# Designing a minibinder for Mini-ribonuclease 3

The target is Mini-ribonuclease 3 from Paenibacillaceae.

Target sequence: MKEILKASRSTFEMNRKVELIPPLALAYIGDSVYELFIRHCLLTRPNLKPHHLQKQAVSYVSATAQAAALTRLMPHLTETEQDVVRRGRNAKSGTIPKSATVSDYRHSTALEALIGHLYLSDEHDRLVEIMRYIIEEDEE

Starting binder sequence: SRRELIDFILEGFRVVLTLERLLAQGRYDEALEVIRAYRKAAAADAAAEADDDDADEKEIRRNTRRYMSRYLKDAIRYINKEKKKQQ

Predicted complex (target, then binder):
Amino acid sequence: MKEILKASRSTFEMNRKVELIPPLALAYIGDSVYELFIRHCLLTRPNLKPHHLQKQAVSYVSATAQAAALTRLMPHLTETEQDVVRRGRNAKSGTIPKSATVSDYRHSTALEALIGHLYLSDEHDRLVEIMRYIIEEDEE
Amino acid sequence: SRRELIDFILEGFRVVLTLERLLAQGRYDEALEVIRAYRKAAAADAAAEADDDDADEKEIRRNTRRYMSRYLKDAIRYINKEKKKQQ
């Protein structure tokens, strides 16, 4: 966990404004933040017992699951957040994982760009709110 | 309750995000305040634990507190090292 974000401690305070960061760069850091979230949930349960939180964490790691989560989130996003999602969805990557459709990959990249945007903007309460929405959907 | 357990886990996550950004920005006194506030909340959580609480939920809360304690100790160590460089 410590190593996922430690490199950012010396780098990001020298970076340009968050709105100027390219969507794939936002997705790069957002991937790490999302993985941190998943690991945080799993590491509180070291024995990996059957548990609701573990099932939710596993269900969110795939591009398909991230795409579904983003679709459910869209009506709850602000206009600025929807713009970040659109930019992330429209960003082109050179390689798409074989196990994902083009649509799922673009949506997962968009979710990660949103997460990266919120993290670098220091919108931590909002980021937790979004994460709560994602995890609580399975509890209803 | 399950919702209260999720709240507790997510508060730890929020604290980690907050601290990583404060540390990256060199805002060490603010980081120390966040650490102190979490330690107070964690102590209150431990004191509120009841024998009839769900065993799995108790284990998750204890693991969360243990994990956060190690992270916060490392954060304090980092702050002390960085403050020494600035002197």
């Amino acid at each position: 966990m410590k190593e996922i974000l430690k490199a950012s401690r010396s780098t990001f305070e020298m970076n340009r404004k968050v709105e100027l960061i390219p969507p794939l760069a936002l997705a790069y850091i957002g991937d790490s933040v999302y993985e941190l979230f998943i690991r945080h949930c799993l590491l509180t349960r070291p024995n990996l017992k059957p548990h609701h939180l573990q099932k939710q964490a596993v269900s969110y790691v795939s591009a398909t699951a991230q795409a579904a989560a983003l679709t459910r989130l869209m009506p709850h996003l602000t206009e600025t957040e929807q713009d970040v999602v659109r930019r992330g969805r429209n960003a082109k990557s050179g390689t798409i994982p074989k196990s994902a459709t083009v649509s799922d990959y673009r949506h997962s990249t968009a979710l990660e760009a949103l997460i990266g945007h919120l993290y670098l903007s220091d919108e931590h309460d909002r980021l937790v709110e979004i994460m709560r929405y994602i995890i609580e959907e399975d509890e209803e | 309750s399950r919702r209260e357990l999720i709240d507790f886990i997510l508060e730890g996550f929020r604290v980690v995000l907050t601290l990583e950004r404060l540390l990256a920005q060199g805002r060490y006194d603010e980081a120390l305040e966040v650490i102190r506030a979490y330690r107070k909340a964690a102590a209150a959580d431990a004191a509120a634990e009841a024998d009839d609480d769900d065993a799995d939920e108790k284990e998750i809360r204890r693991n969360t507190r243990r994990y956060m304690s190690r992270y916060l100790k490392d954060a304090i160590r980092y702050i002390n090292k960085e403050k020494k460089k600035q002197q």

All structures and binding outcomes here come from computation, and none has been measured.

## Helix 1 near target His40 and Arg132

Q: Is the Asp7→Leu/Ile9→Arg/Asn63→Trp mutant predicted to be a better binder than the starting design?

A: No, it is predicted to be far worse. Originally, binder Asp7 forms a salt bridge with target Arg132, while the binder's Ile9 backbone and Asn63 hydrogen-bond to target His40 and Thr44, respectively. The mutant cannot be placed reliably, and no single mutation can be blamed. The starting design remains the incumbent.

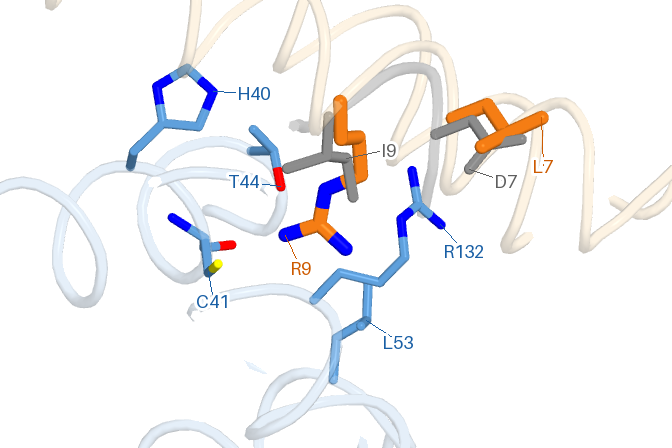
Ile9→Arg and Asp7→Leu overlaid on the earlier pose near target His40, Thr44 and Arg132, with old side chains gray, new ones orange and target residues blue. Throughout, dashed lines are the polar contacts of just the one model drawn; the text counts only contacts that most of the models share.

Q: Would Ile9→Ala be expected to raise or lower binding?

A: Lower it, most likely. Binder Ala9 rests against target Cys41 and Thr44, but the binder backbone at positions 9 and 13 loses its hydrogen bonds to target His40. Binder Asn63 also releases target Thr44, suggesting that the helices settle differently.

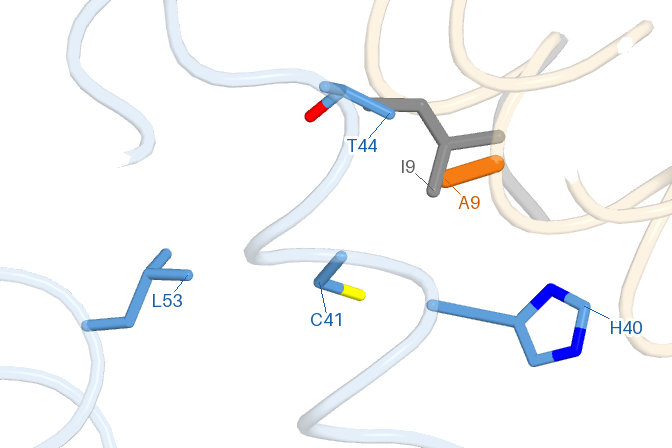
Ile9→Ala beside target His40, Cys41 and Thr44.

Q: How should Arg3→Glu affect complex formation?

A: It is predicted to make little difference. Binder Arg3 pairs with target Glu136 but lies near the positive target Arg132, which the new glutamate only grazes. Losing an attraction and a repulsion together may even out.

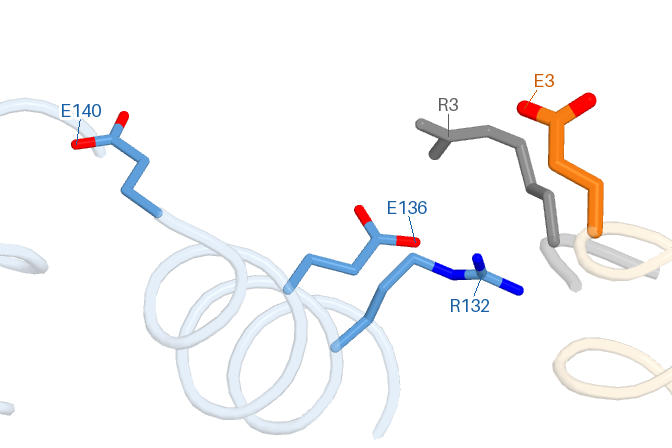
Arg3→Glu with target Arg132 and Glu136.

Q: Better, worse or a tie: what is the prediction for Ile6→Val?

A: A tie, so the incumbent stays. Binder Ile6 only brushes target Arg132 and Glu136, and valine still reaches the arginine. Binder Arg3 loses its salt bridge to target Glu136 at no apparent cost.

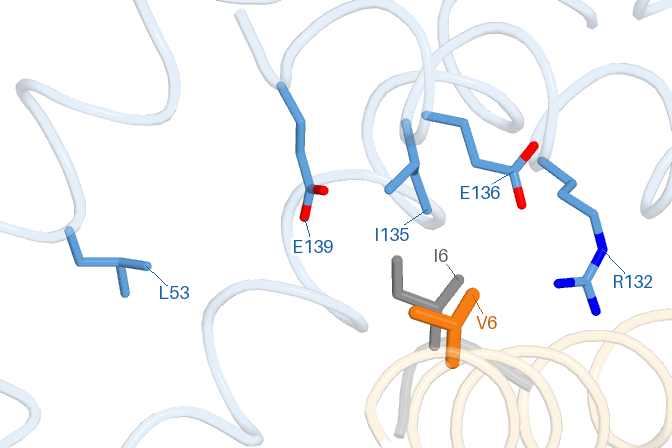
Ile6→Val near target Arg132, Ile135 and Glu136.

## Around target His124 and Thr44

Q: Is Glu11→Phe/Thr18→Arg/Asp56→Glu predicted to make a better binder?

A: Yes, it is predicted to be better and becomes the incumbent. Binder position 11 has no lasting contact either way, Arg18 gives up threonine's hydrogen bond to target His124, and the longer Glu56 just reaches target Pro46. Binder Val16, Glu20 and Tyr78 gain packing on target Leu36, Ile4 and Leu5, respectively, while binder Arg3 and Glu20 lose salt bridges. These mixed changes single out no mutation for credit.

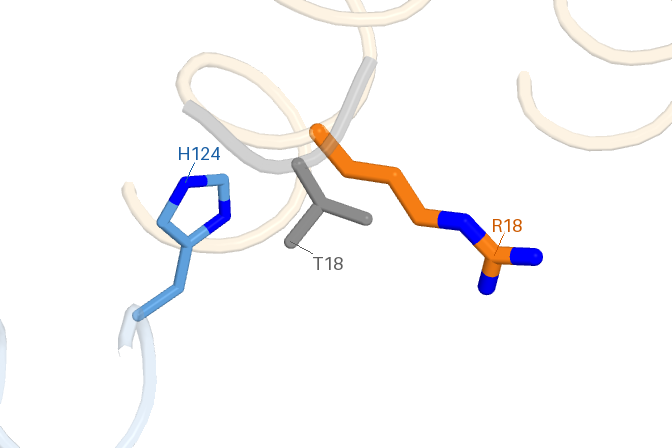
Thr18→Arg beside target His124.

Q: Relative to this incumbent, would Arg2→Phe be expected to raise or lower binding?

A: Most likely lower it. Binder Arg2 forms a salt bridge with target Glu139, whereas phenylalanine finds no stable partner. The ring apparently offers nothing to replace the charge pair.

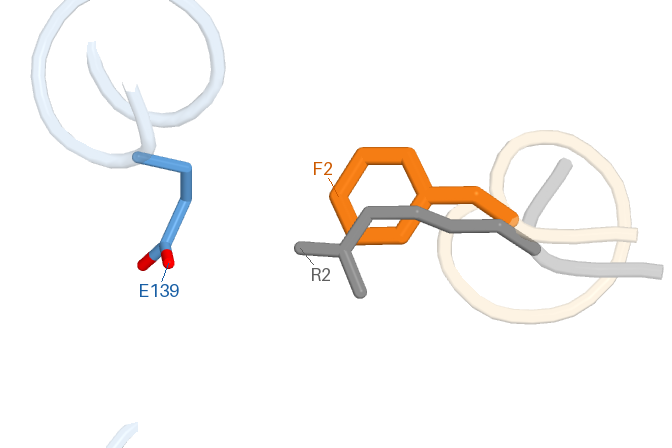
Arg2→Phe near target Glu139.

Q: What does Ile9→Ala do to complex formation in the present incumbent?

A: Complex formation is predicted to be favored, and the mutation is kept. Binder Ala9 gives up packing on target Thr44 but this time retains its backbone hydrogen bond to target His40. Binder Arg2 now packs against and hydrogen-bonds to target Thr44, although binder Asn63 loses its bond there. The smaller side chain may make room for the arginine, a rearrangement absent when the starting design received the same mutation.

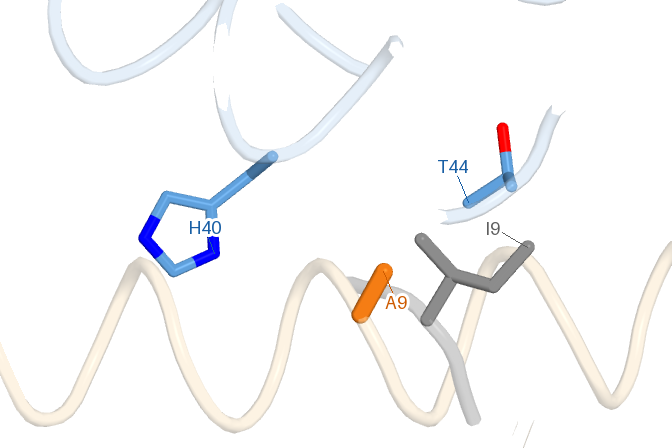
Ile9→Ala with target His40 and Thr44.

## The hydrophobic center and its flanks

Q: Is the forecast for Ala9→Leu/Leu10→Gln/Asp74→Arg better, worse or a tie?

A: Worse, by a wide margin. Binder Leu10 lies against target Val128, Arg132 and Ile135, the binder's Ala9 backbone bonds to target His40, and binder Asp74 skims target Lys2. Polar glutamine may suit that largely nonpolar patch poorly, but the mutant has no trustworthy modelled position and the mutations' effects cannot be separated.

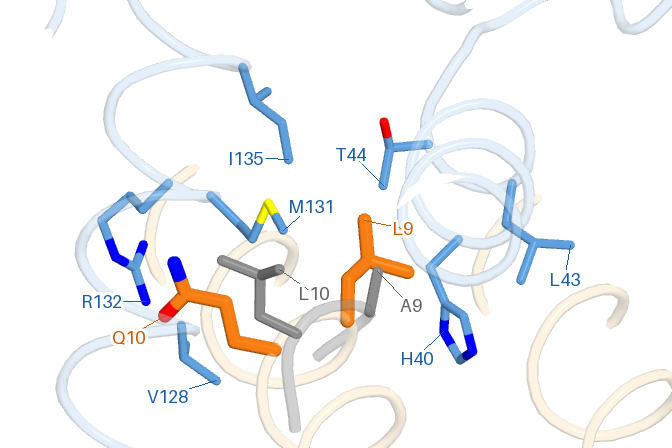
Leu10→Gln and Ala9→Leu overlaid on the earlier pose near target His40, Thr44, Val128 and Ile135.

Q: Is the Phe13→Val/Val16→Met/Ile60→Leu mutant predicted to bind better?

A: No, it is predicted to be far worse. Binder Phe13 spans target Leu36, Phe37, His40, Val128 and Met131. Valine loses the last two, along with the backbone hydrogen bond to target His40. Binder Met16 adds contact with target His40, and binder Leu60 with target Arg45. Removing the broad aromatic ring is a plausible cause, though it is not tested alone.

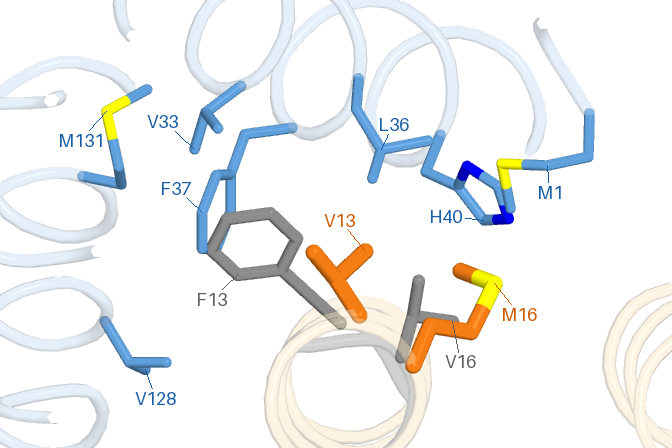
Phe13→Val and Val16→Met among target Leu36, Phe37, His40, Val128 and Met131.

Q: Should Arg2→Gln/Glu56→Leu/Tyr78→Lys raise or lower predicted binding?

A: Lower it, and sharply. In the incumbent, binder Arg2 engages target Thr44 and Glu139, while binder Glu56 and Tyr78 lean on target Pro46 and Arg9, respectively. Each mutation alters a charge, but without a dependable model of the complex, the contacts cannot show which matters.

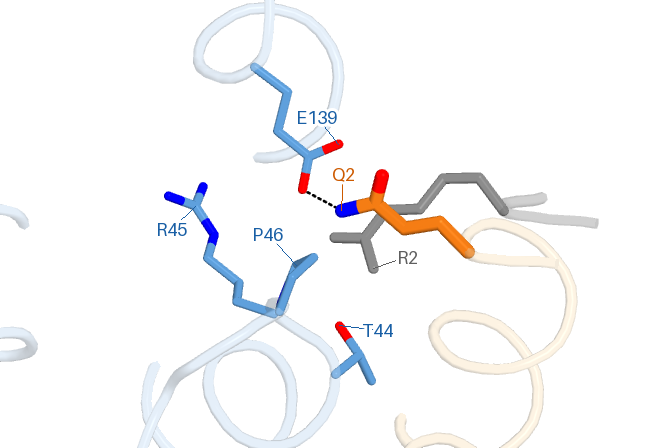
Arg2→Gln near target Thr44, Arg45 and Glu139.

Q: What effect should Asp74→Glu have on complex formation?

A: It is predicted to leave it about the same, and Asp74 stays. The longer binder side chain turns a glancing contact with target Lys2 into packing. Elsewhere, binder Ala24 gains target Glu13 and binder Arg14 loses target His124, so gains and losses may balance.

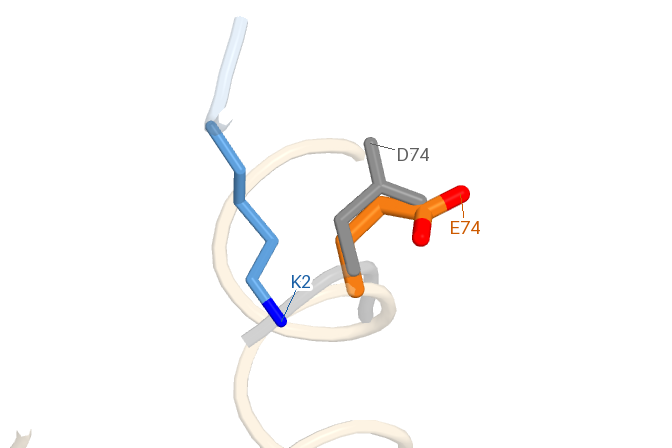
Asp74→Glu beside target Lys2.

Q: Does Glu56→Leu alone come out better, worse or tied in the predictions?

A: Much worse. Both side chains rest on target Pro46, and the small shifts elsewhere do not explain the drop. The glutamate's charge or polarity may matter. This mutation could by itself account for the poor showing of the earlier triple mutant containing it.

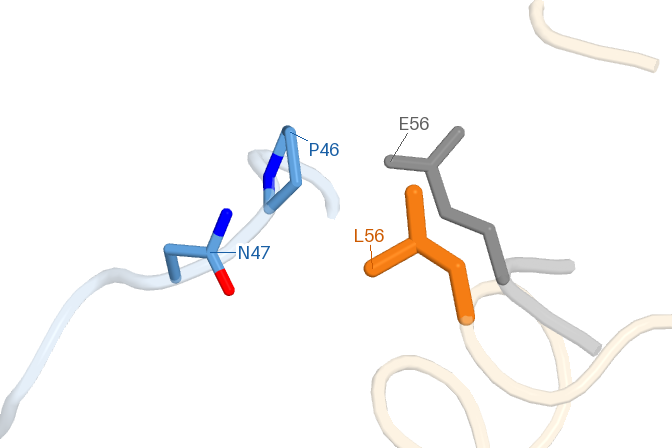
Glu56→Leu with target Pro46 and Asn47.

Q: Is the Leu10→Lys mutant predicted to be the better binder?

A: No, it is predicted to be far worse, with no convincing bound arrangement. Binder Leu10 sits against target Val128, Ile135 and Arg132. Lysine would probably bury a charge among nonpolar groups and next to another positive residue.

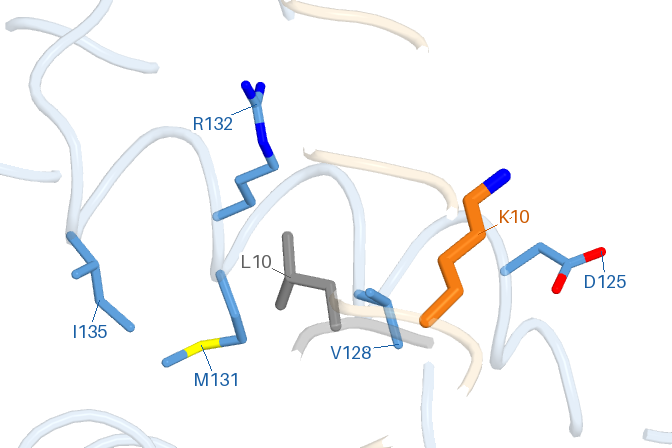
Leu10→Lys near target Val128, Arg132 and Ile135.

## The target's N-terminal region and the binder's periphery

Q: Would Leu10→Ile/Leu23→Met/Ala24→His be expected to strengthen or weaken binding?

A: Weaken it, most likely. Binder Met23 and His24 maintain contact with target Arg9, and the histidine adds hydrogen bonds to the target backbone at Ser8, Ser10 and Phe12. Meanwhile, binder Ile10 trades target Ile135 for Phe37, and binder Ile6 and Phe13 lose target Ile135 and Met131, respectively. Disturbed central packing may outweigh the new bonds at the edge.

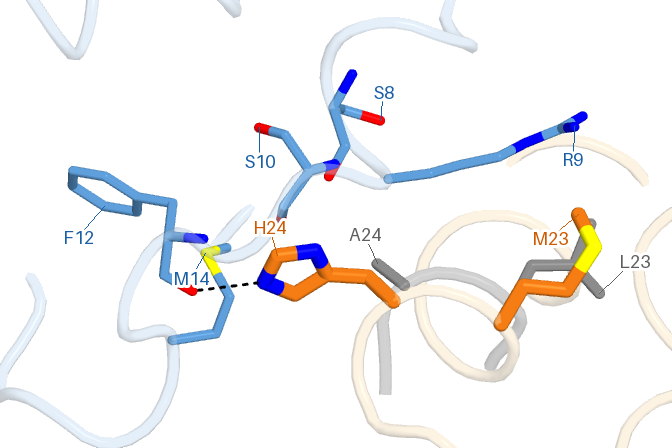
Ala24→His and Leu23→Met beside target Ser8, Arg9, Ser10, Phe12 and Met14.

Q: How should Tyr78→Asp affect complex formation?

A: Complex formation is predicted to be favored, making this mutant the incumbent. Binder Tyr78, on helix 3, simply lies against target Arg9, whereas aspartate forms salt bridges with target Lys6 and Arg9. These attractions seem to outweigh repulsion from nearby target Glu3. Binder Phe13 also gains packing on target Val33, and binder Tyr71 on target Glu3.

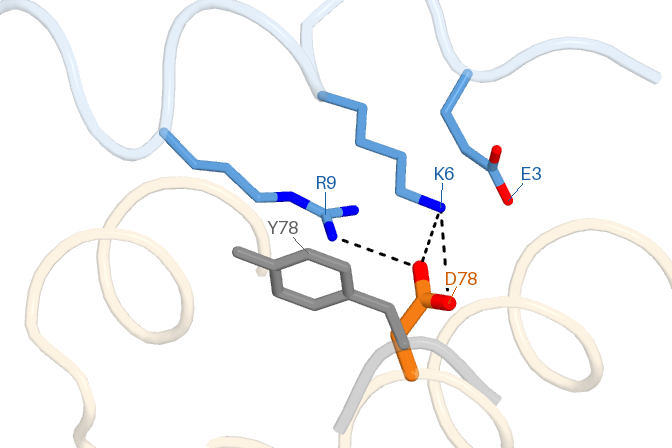
Tyr78→Asp with target Glu3, Lys6 and Arg9.

Q: Which prediction fits Thr64→Val: better, worse or tie?

A: Tie, and Thr64 stays. Replacing a hydroxyl with a methyl brings this helix 3 residue into fuller contact with target Leu43. Binder Leu5 gains target Thr44 while binder Ile6 loses target Ile135, so packing appears merely redistributed.

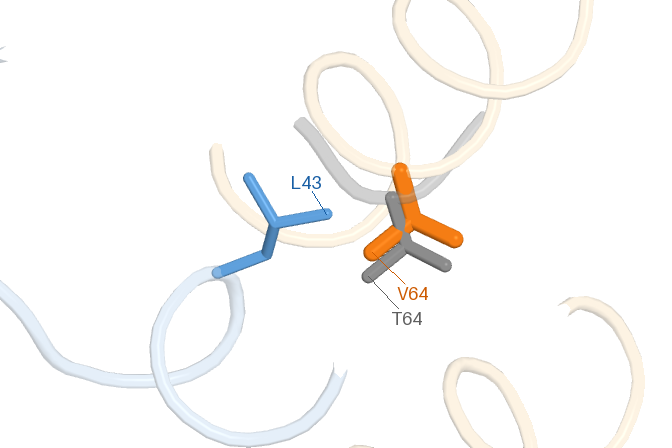
Thr64→Val beside target Leu43.

Q: Is the Glu49→Ala mutant predicted to bind better?

A: No, it is predicted to be comparable and is not kept. Neither side chain at this binder loop position touches the target consistently, which probably explains the indifference.

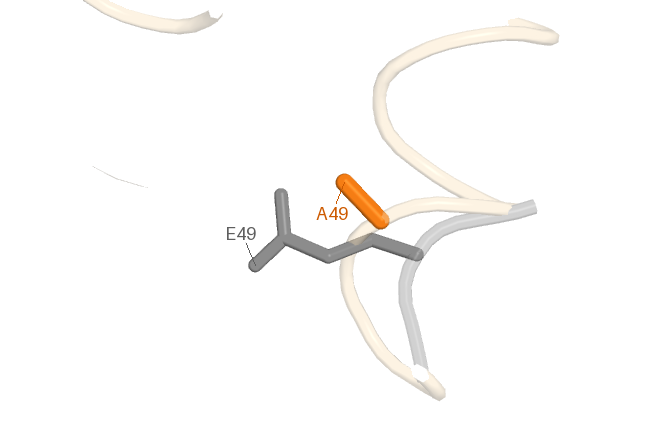
Glu49→Ala, with no target residue close enough to draw.

Q: Would Glu20→Tyr be expected to raise or lower binding?

A: Lower it, most likely. Binder Glu20, on helix 1, rests on target Leu5 and pairs with target Arg9. Tyrosine keeps the leucine contact and adds target Lys2 and Ile4, but forfeits the salt bridge. Binder Phe13, Leu17 and Arg21 also lose target Val33, Leu127 and His124, respectively. An earlier mutant improved despite losing this bridge, so the lost packing may share the blame.

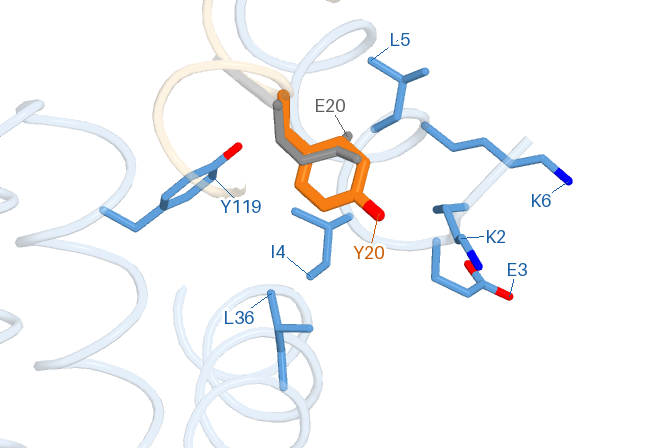
Glu20→Tyr near target Lys2, Ile4 and Leu5.

## The whole interface

The best design carries Ile9→Ala/Glu11→Phe/Thr18→Arg/Asp56→Glu/Tyr78→Asp. It is predicted to bind far better than the start, with a confidently modelled interface.

Final binder sequence: SRRELIDFALFGFRVVLRLERLLAQGRYDEALEVIRAYRKAAAADAAAEADDDDAEEKEIRRNTRRYMSRYLKDAIRDINKEKKKQQ

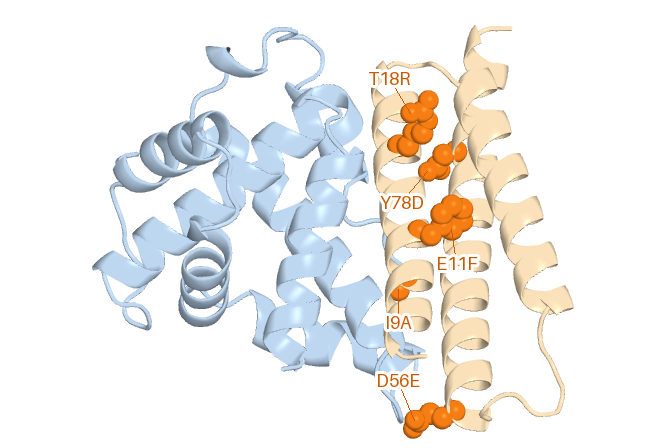
The final complex, with the target pale blue, the binder pale orange and side chains that differ from the start as orange spheres.

The predictions favor a hydrophobic stripe on binder helix 1, where Leu10, Phe13 and Leu17 cover the target surface around Phe37, Leu127, Val128 and Met131. They disfavor lysine at binder position 10. The case against other replacements there, or against shrinking Phe13, rests on combined mutations.

Around that stripe, they favor complementary charges. Binder Asp78 pairs with target Lys6 and Arg9, binder Glu20 with target Arg9, and binder Arg2 with target Glu139. Aromatic residues fare worse at all three positions. Binder Asp7, Arg14 and Arg21 also pair with target Arg132, Asp125 and Asp122, respectively, though none is tested alone.

At binder position 56, the predictions strongly prefer glutamate to leucine. At position 9 they favor alanine, but only once the mutations at 11, 18 and 56 are present. They give little reason to add contacts at the rim, especially at the cost of central packing.